Design review: a minibinder for an HTR-like protein from Natrialbaceae

The starting design was an 80-residue minibinder that sat against an HTR-like protein from Natrialbaceae, mainly through a loop, its second helix and its fourth strand. All structures and binding outcomes here were computed, and none was measured.

Target sequence: MTNHAINFQSVVDEIRETGRTDGPEPSLVTVDAPDVIDVCRQLFNALESRTDPTTCEFYLHPNNRRVLERRLLADELAVESMPFLERQLWTDVSMPEDVILFMHPDAVTLGGSVIGDHPVGVGRIRDD

Starting design: GIEPFLIVQYTDREKLERILAKHPEVSYEDSDEPMPFKVLEGYKGAVRVTAKYPKDLRDAHRELLDDEDVLPFPQRREVN

The two are predicted to dock like this:
């Protein structure tokens, strides 16, 4: 819903302030890398110990999606070696440009609250 | 087989059409798929872009990525 859509800046702020999701079993995973592809790879690998990562989807700013797609078009990496990129890439301008989320789509309510029933991966694209 | 295409979201239809005019090998039509995310500031709509040859689609995709008023999203579908 356009006027009540999730605000991903608020979701990230909640995650950063609490360091966990609400619920009986906190399931927050964080990764940090200077490259968008490495952030996505590390997020996928890190969530394998918590959940089936094929049920999770990426959420990122349009500028990071452009970076990712330019890398794929340049044919610099074998696409077959990056199965994590078969995940859905949801794109929203409210996502901080230095953050990528990887989580089950039910991990966030319409109000932007993070639900503790699903692990959440937060990736930071480091400025180096 | 599998047919690649693009969904191209835009904030400025005339800008989108100027870009696509540089690529006469591609075809496009309006797409009415719902957009639950705010993918672009000032989003106005989307088109589906197709081409007979994959190279032509890739060339259009590369140019569309260079413009902040559009956002291409590669897709695949099965065709008979």
């Amino acid at each position: 819903m356009t006027n009540h859509a999730i605000n991903f800046q608020s979701v990230v702020d909640e995650i950063r302030e609490t360091g966990r999701t609400d619920g009986p079993e906190p399931s927050l995973v964080t990764v940090d890398a200077p490259d968008v592809i490495d952030v996505c790879r590390q997020l996928f690998n890190a969530l394998e110990s918590r959940t089936d990562p094929t049920t999770c989807e990426f959420y990122l700013h349009p500028n990071n999606r452009r970076v990712l797609e330019r890398r794929l078009l340049a044919d610099e990496l074998a696409v077959e070696s990056m199965p994590f990129l078969e995940r859905q890439l949801w794109t929203d301008v409210s996502m901080p440009e230095d953050v990528i989320l990887f989580m089950h789509p039910d991990a966030v309510t319409l109000g932007g609250s993070v639900i503790g029933d699903h692990p959440v991966g937060v990736g930071r694209i480091r400025d180096d | 087989g599998i047919e690649p295409f693009l969904i191209v979201q835009y904030t400025d239809r005339e800008k989108l059409e100027r870009i696509l005019a540089k690529h006469p090998e591609v075809s496009y039509e309006d797409s009415d798929e719902p957009m639950p995310f705010k993918v672009l500031e000032g989003y106005k709509g989307a088109v589906r872009v197709t081409a007979k040859y994959p190279k032509d689609l890739r060339d259009a995709h590369r140019e569309l990525l260079d413009d902040e008023d559009v956002l291409p999203f590669p897709q695949r579908r099965e065709v008979n």

In the binder's loop, F37 lay against target F8, Y59, W90 and D92, the backbone of K38 hydrogen-bonded to target D92 and V93, and V39 met target T91. Helix 2 faced a helical stretch of the target. Binder R58 and H61 rested on target L73, H61 hydrogen-bonded to target E69, L65 lay across target R66, E69 and R70, and D66 formed a salt bridge with target R70. From strand 4, binder L71, F73 and P74 touched target R66, R65 and E69, respectively.

Each round edited the parent, meaning the best design so far. Edits always name binder residues.

1. E25G/R58M/R62L scored above the starting design and became the parent. On helix 2, L62 settled onto target L73, which the arginine had only grazed, while M58 gave up most of its contact with that leucine. Loop position 25 had no lasting target contact before or after. Binder E68 also gained a backbone hydrogen bond to target R66, and L71 reached target P62. The nonpolar leucine pairing may have helped, but no edit was tested alone.

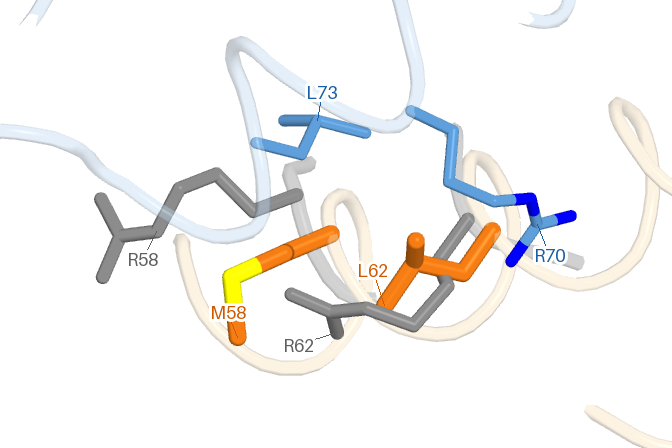
R62L and R58M near target R70 and L73, with old side chains in gray, new ones in orange and target residues in blue. Only one of the repeated predictions is pictured each time, with dashes for its possible hydrogen bonds; the description keeps to bonds found in a majority of the models.

2. With L62R, the modelled interaction got much weaker, and the parent was kept. The restored arginine still lay on target L73 and added a hydrogen bond to its backbone. Elsewhere, binder H61 gained a hydrogen bond to target E69, and binder R76 touched target E80. These added contacts did not explain the loss.

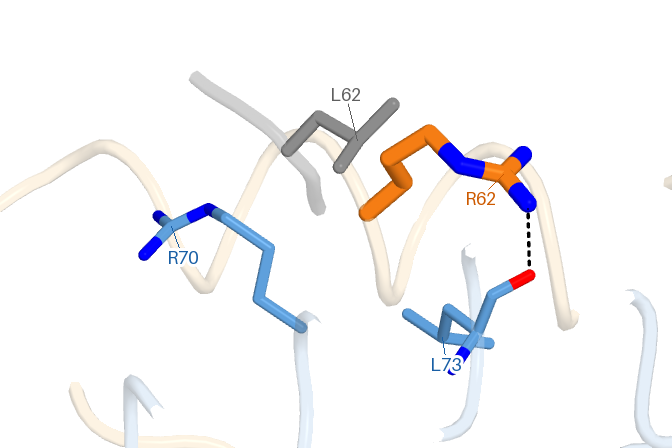
L62R beside target R70 and L73.

3. P54A/L62R/P74L scored far below the parent and was dropped. Position 54 on helix 2 stayed off the interface, and R62 rested on target L73 as the leucine had. On strand 4, L74 traded proline's packing against target E69 for a backbone hydrogen bond to it. Since L62R had been costly alone, it could account for this result without any harm from the other edits.

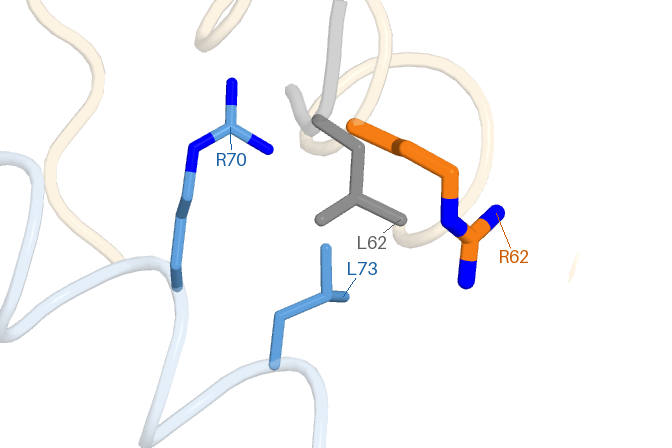
The L62R edit of this round, with target R70 and L73.

4. P74L alone was predicted to destabilize the complex severely and was not kept. Proline had rested against target E69, but the variant could not be placed reliably on the target, so its contacts were unknown. Proline restricts the backbone, and this particular parent may have depended on that restraint in strand 4.

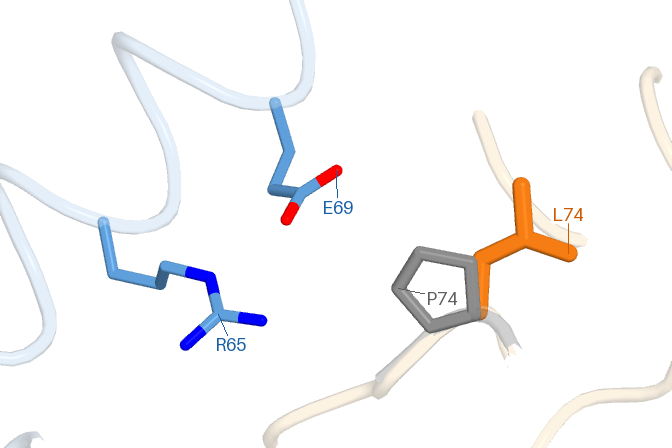
P74L near target R65 and E69, with the variant laid onto the parent's pose.

5. D66E was expected to hurt binding considerably, so the aspartate stayed. At the end of helix 2, either acid formed a salt bridge with target R70, and the contacts offered no explanation. Glutamate carries the same charge on a longer, more flexible side chain, which may have suited the spacing less well.

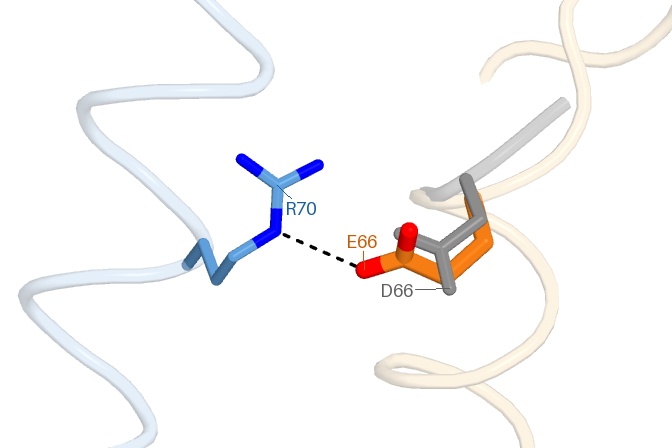
D66E next to target R70.

6. Q9N/M58R/L62R made the modelled interaction stronger and gave a new parent. R58 regained its seat on target L73, R62 only brushed target R70 and L73, and binder L71 added contact with target R65. Position 9, in strand 1, made no persistent target contact as either residue. Set beside round 2, this suggested that the effect of R62 depended on its companions, R58 or N9. The parent now differed from the start only by Q9N/E25G, both outside the interface, so the net gain was presumably indirect.

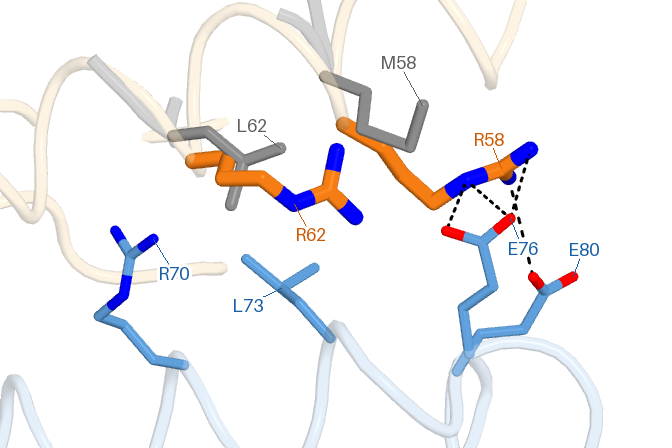
L62R and M58R with target R70, L73, E76 and E80.

7. H61I/R62W/L71D fell far below the new parent and was discarded. I61 kept contact with target L73 but lost histidine's hydrogen bond to target E69, while W62 spread over target R70, L73 and A74. L71 had nestled against target P62, R65 and R66, whereas D71 only skimmed the surface despite the positive charges nearby. The lost hydrogen bond and the lost leucine packing were both plausible causes.

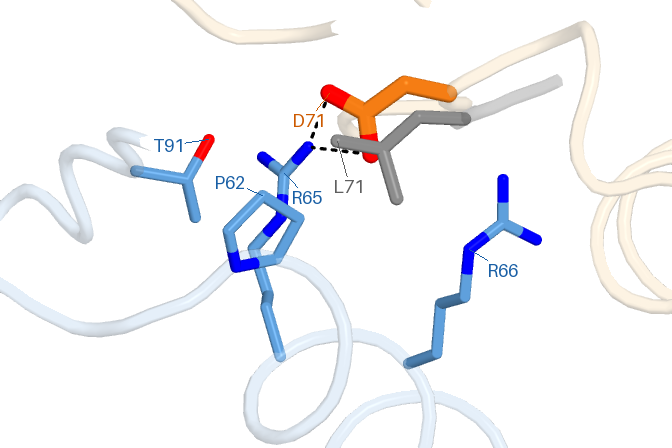
L71D among target P62, R65, R66 and T91.

8. The strand 4 edits L71Q/P72N/R76I greatly weakened the modelled interaction and were set aside. No dependable binding arrangement emerged. In the parent, P72 had only grazed target R65 and E69, and R76 had no regular partner. L71 had the most contact to lose, making its polar replacement the leading suspect, though the removal of a proline could also have mattered.

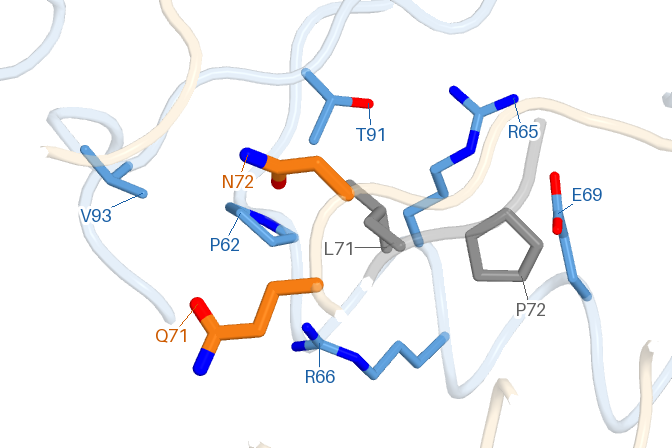
L71Q and P72N overlaid on the parent's pose, near target P62, R65, R66 and E69.

9. L65E was predicted to be strongly destabilizing, and the parent stood. The leucine on helix 2 had lain across target R66, E69 and R70, and the variant found no convincing position. Although those target residues are charged, their side chains have nonpolar stems that a leucine can cover. Glutamate probably covered them poorly while bringing a like charge close to target E69.

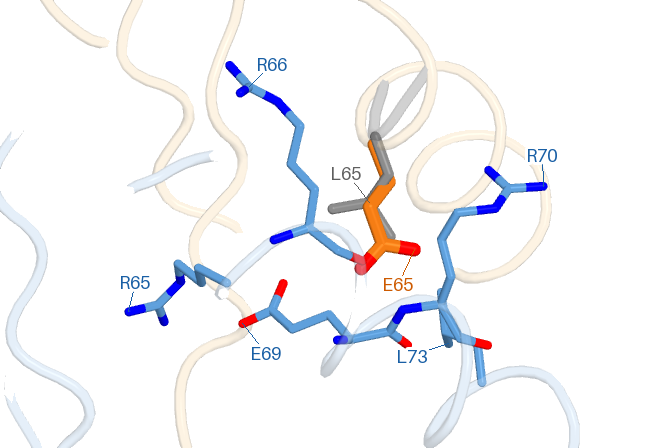
L65E superimposed on the parent's pose, with target R66, E69, R70 and L73.

10. L40M/R62L/F73K scored far below the parent and was not carried forward. The binder shifted on the target. M40 lost the loop leucine's light contacts with target R66 and V93, while L62 leaned on target L73. K73 still met target R65, but both it and binder V39 lost target T91. Placing a lysine beside an arginine may have been unfavorable, although this round did not isolate that edit.

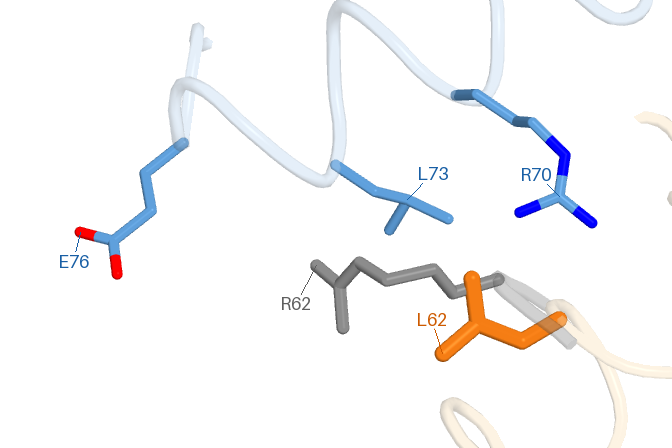
R62L alongside target R70, L73 and E76.

11. P74L, tried on the round 6 parent, was predicted to stabilize the complex and was adopted. Where proline had simply touched target E69, L74 made a backbone hydrogen bond to it and set its side chain against target L72. Leucine has the backbone NH that proline lacks, as well as a longer nonpolar reach. Binder P36 also gained contact with target W90, and L65 and D67 gained backbone hydrogen bonds to target R66. The same edit had done badly in round 4, so its benefit evidently depended on the residues at one or more of positions 9, 58 and 62.

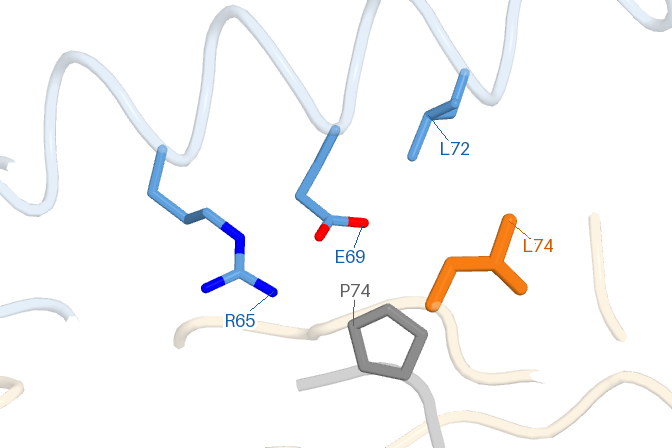
P74L with target R65, E69 and L72.

12. Under F37M/L71M/L74P the modelled interaction weakened sharply, and the parent was retained. M37 stayed against target F8, Y59 and W90 but exchanged target D92 and V108 for T91. M71 kept leucine's partners and added target R65. P74 gave up the backbone bond and the contact with target L72, and binder H61 lost its bond to target E69. Undoing round 11 probably explained part of the drop, with the methionines' share unresolved.

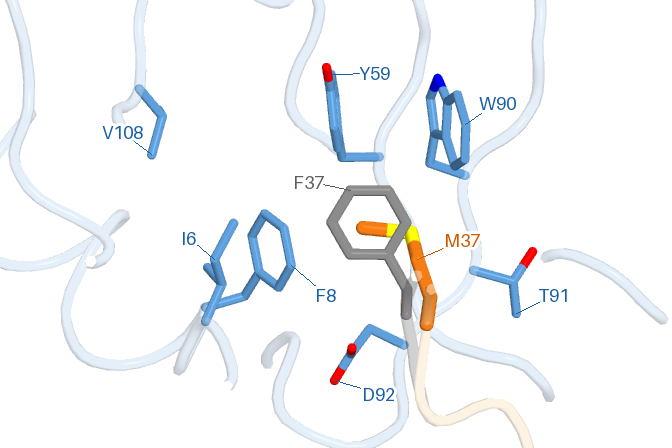
F37M among target F8, Y59, W90, T91, D92 and V108.

13. V39T/L71M/Q75N was expected to hurt binding and was rejected. Valine had sat against target T91, whereas the similarly sized but more polar T39 made only glancing contacts. M71 touched target R65 and R66 in place of P62 and R66, and N75 lost glutamine's faint contact with target R65. Looser packing around target T91 and P62 was a possible reason.

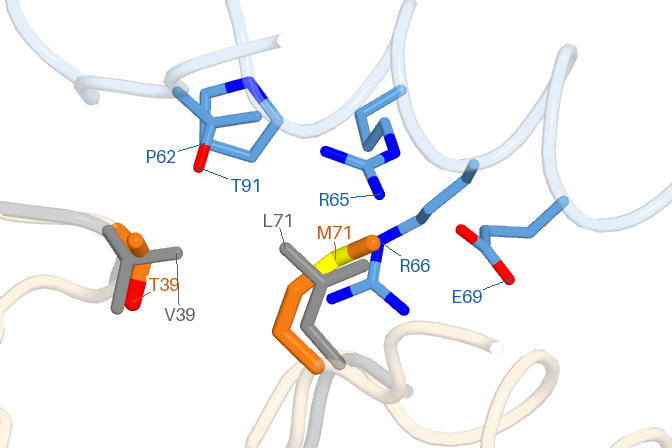
L71M and V39T near target P62, R65, R66 and T91.

14. K38H/L71E/P72Y scored far below the parent and went no further. The variant's placement was too uncertain to read. K38 had lain on target V93 and made its hydrogen bonds through the backbone, which histidine could in principle preserve, and P72 had hardly met target E69. A charge replacing L71 against target P62 and R66 seemed the likeliest problem, though the other edits could not be cleared.

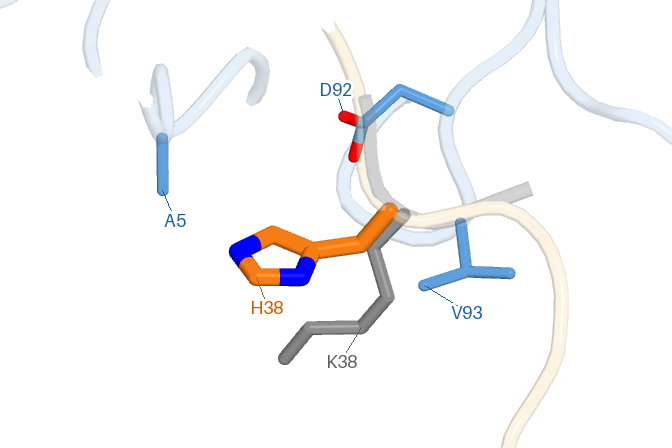
K38H beside target A5, D92 and V93.

15. A large loss of stability was predicted for the complex with F37M/V39T/L71M, leaving the parent in place. M37 no longer reached target V108, T39 held on to target T91, and M71 again swapped target P62 for R65. Binder L74 also lost target L72. Round 13 shared two of these edits and suffered less, hinting that the target's aromatic cluster preferred a flat ring at position 37, though the variants also differed at position 75.

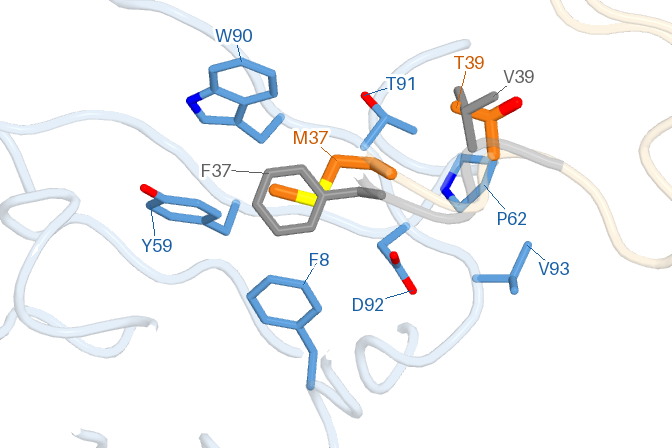
F37M and V39T with target F8, Y59, W90, T91 and D92.

16. L71G made the modelled interaction far weaker and was discarded. It removed the side chain that had covered target P62 and R66, and no trustworthy pose remained. This single edit showed that position 71 mattered in its own right, probably through its packing, although glycine may also have loosened strand 4.

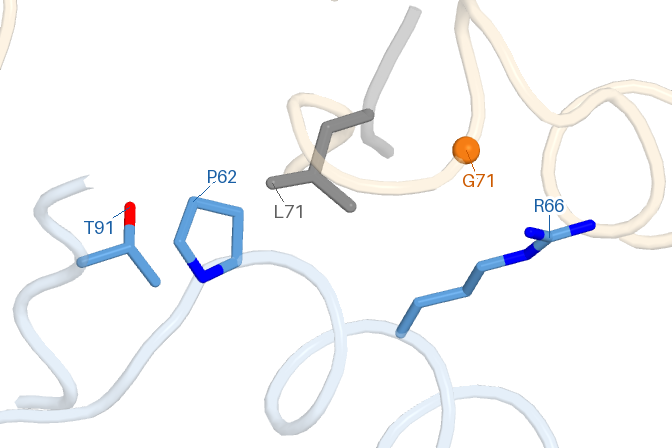
L71G near target P62, R66 and T91.

17. R58F/R62I/L74Y scored below the parent and was not adopted. F58 and I62 both rested on target L73, as the arginines had, and Y74 preserved the backbone bond to target E69 and the contact with target L72. Binder L65 lost its backbone bond to target R66, but otherwise the contacts said little about the decline. More nonpolar surface around target L73 brought no benefit in this combination.

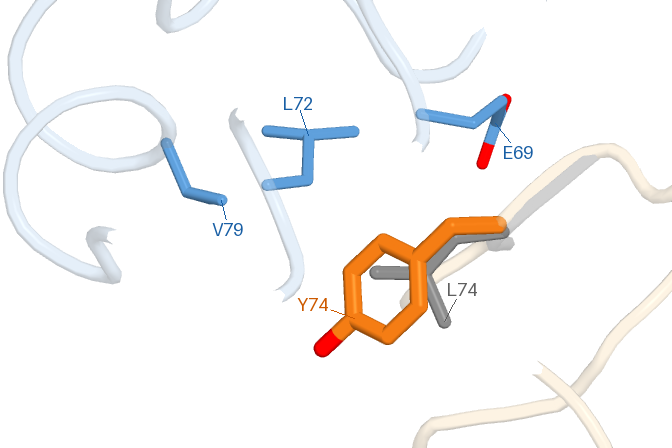
L74Y with target E69, L72 and V79.

18. H61R/L65E/F73G was expected to hurt binding badly, so the parent remained. The variant had no well-defined placement. It replaced the histidine bonded to target E69, put a charge where L65 had covered the target's helix, and removed the ring lying on target R65. L65E had been damaging alone in round 9 and may have been enough here.

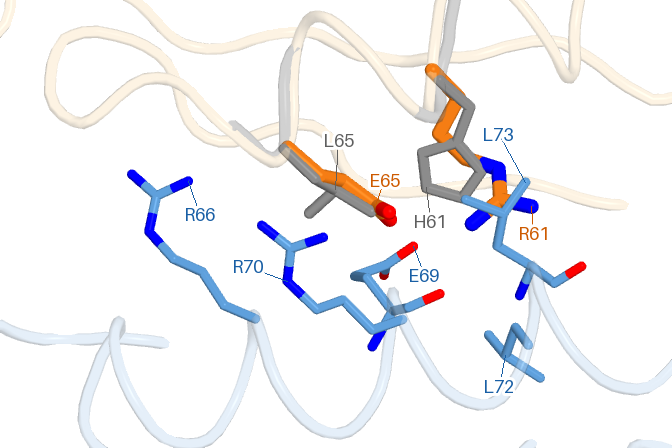
L65E and H61R laid onto the parent's pose, near target R66, E69, R70 and L73.

19. F37N/H61I/L71T was predicted to destabilize the complex greatly and was dropped. Again the binder could not be positioned with confidence. Smaller polar residues replaced the ring at the target's aromatic cluster and the leucine on target P62 and R66, and isoleucine could not supply histidine's bond to target E69. With the loop, helix and strand all altered, no single cause could be assigned.

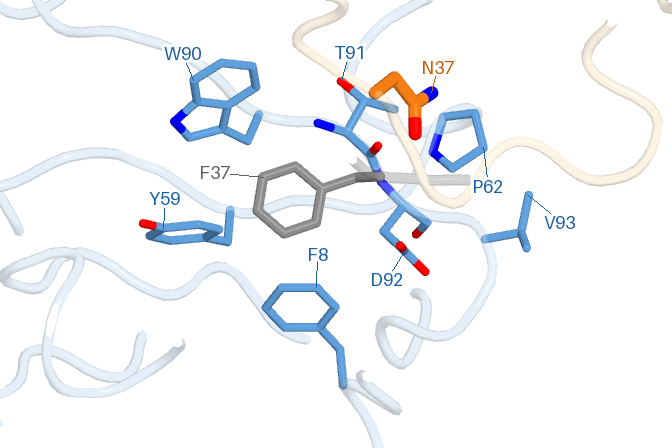
F37N overlaid on the parent's pose, with target F8, Y59, W90 and D92.

The best design was the one from round 11. It carried Q9N/E25G/P74L relative to the starting design, scored far above it, and had a confidently predicted interface.

Final design: GIEPFLIVNYTDREKLERILAKHPGVSYEDSDEPMPFKVLEGYKGAVRVTAKYPKDLRDAHRELLDDEDVLPFLQRREVN

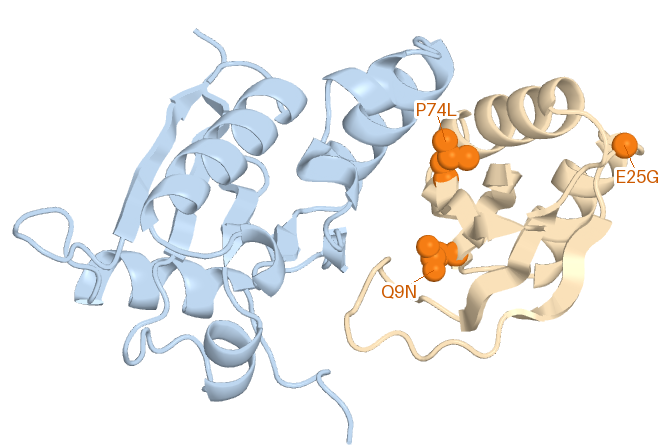
The whole final complex, with the target in pale blue, the binder in pale orange and side chains that differ from the start as orange spheres.

The predictions favored a binder that held two patches of this target. At the first, they favored an aromatic F37 against target F8, Y59, W90 and V108, backbone hydrogen bonds from position 38 to target D92 and V93, and a small nonpolar V39 on target T91. At the second, the helical stretch from target P62 to L73, they favored leucines at binder positions 65 and 71, a short acid at 66 for target R70, a hydrogen-bonding H61 for target E69, and F73 over target R65. Single edits supported the choices at 65, 66 and 71, while the others rested on contacts and combined edits.

Leucine at 74 added a backbone bond and reached target L72, but was favored only alongside N9, R58 and R62. Positions 58 and 62, both beside target L73, were best judged together, since M58 with R62 fared poorly. The changes to avoid were a longer acid at 66, loss of the ring at 37, and charged, polar or very small replacements for the leucines at 65 and 71. Although this face of the target was rich in arginine, the predictions favored covering it with nonpolar side chains and backbone hydrogen bonds over adding more acids.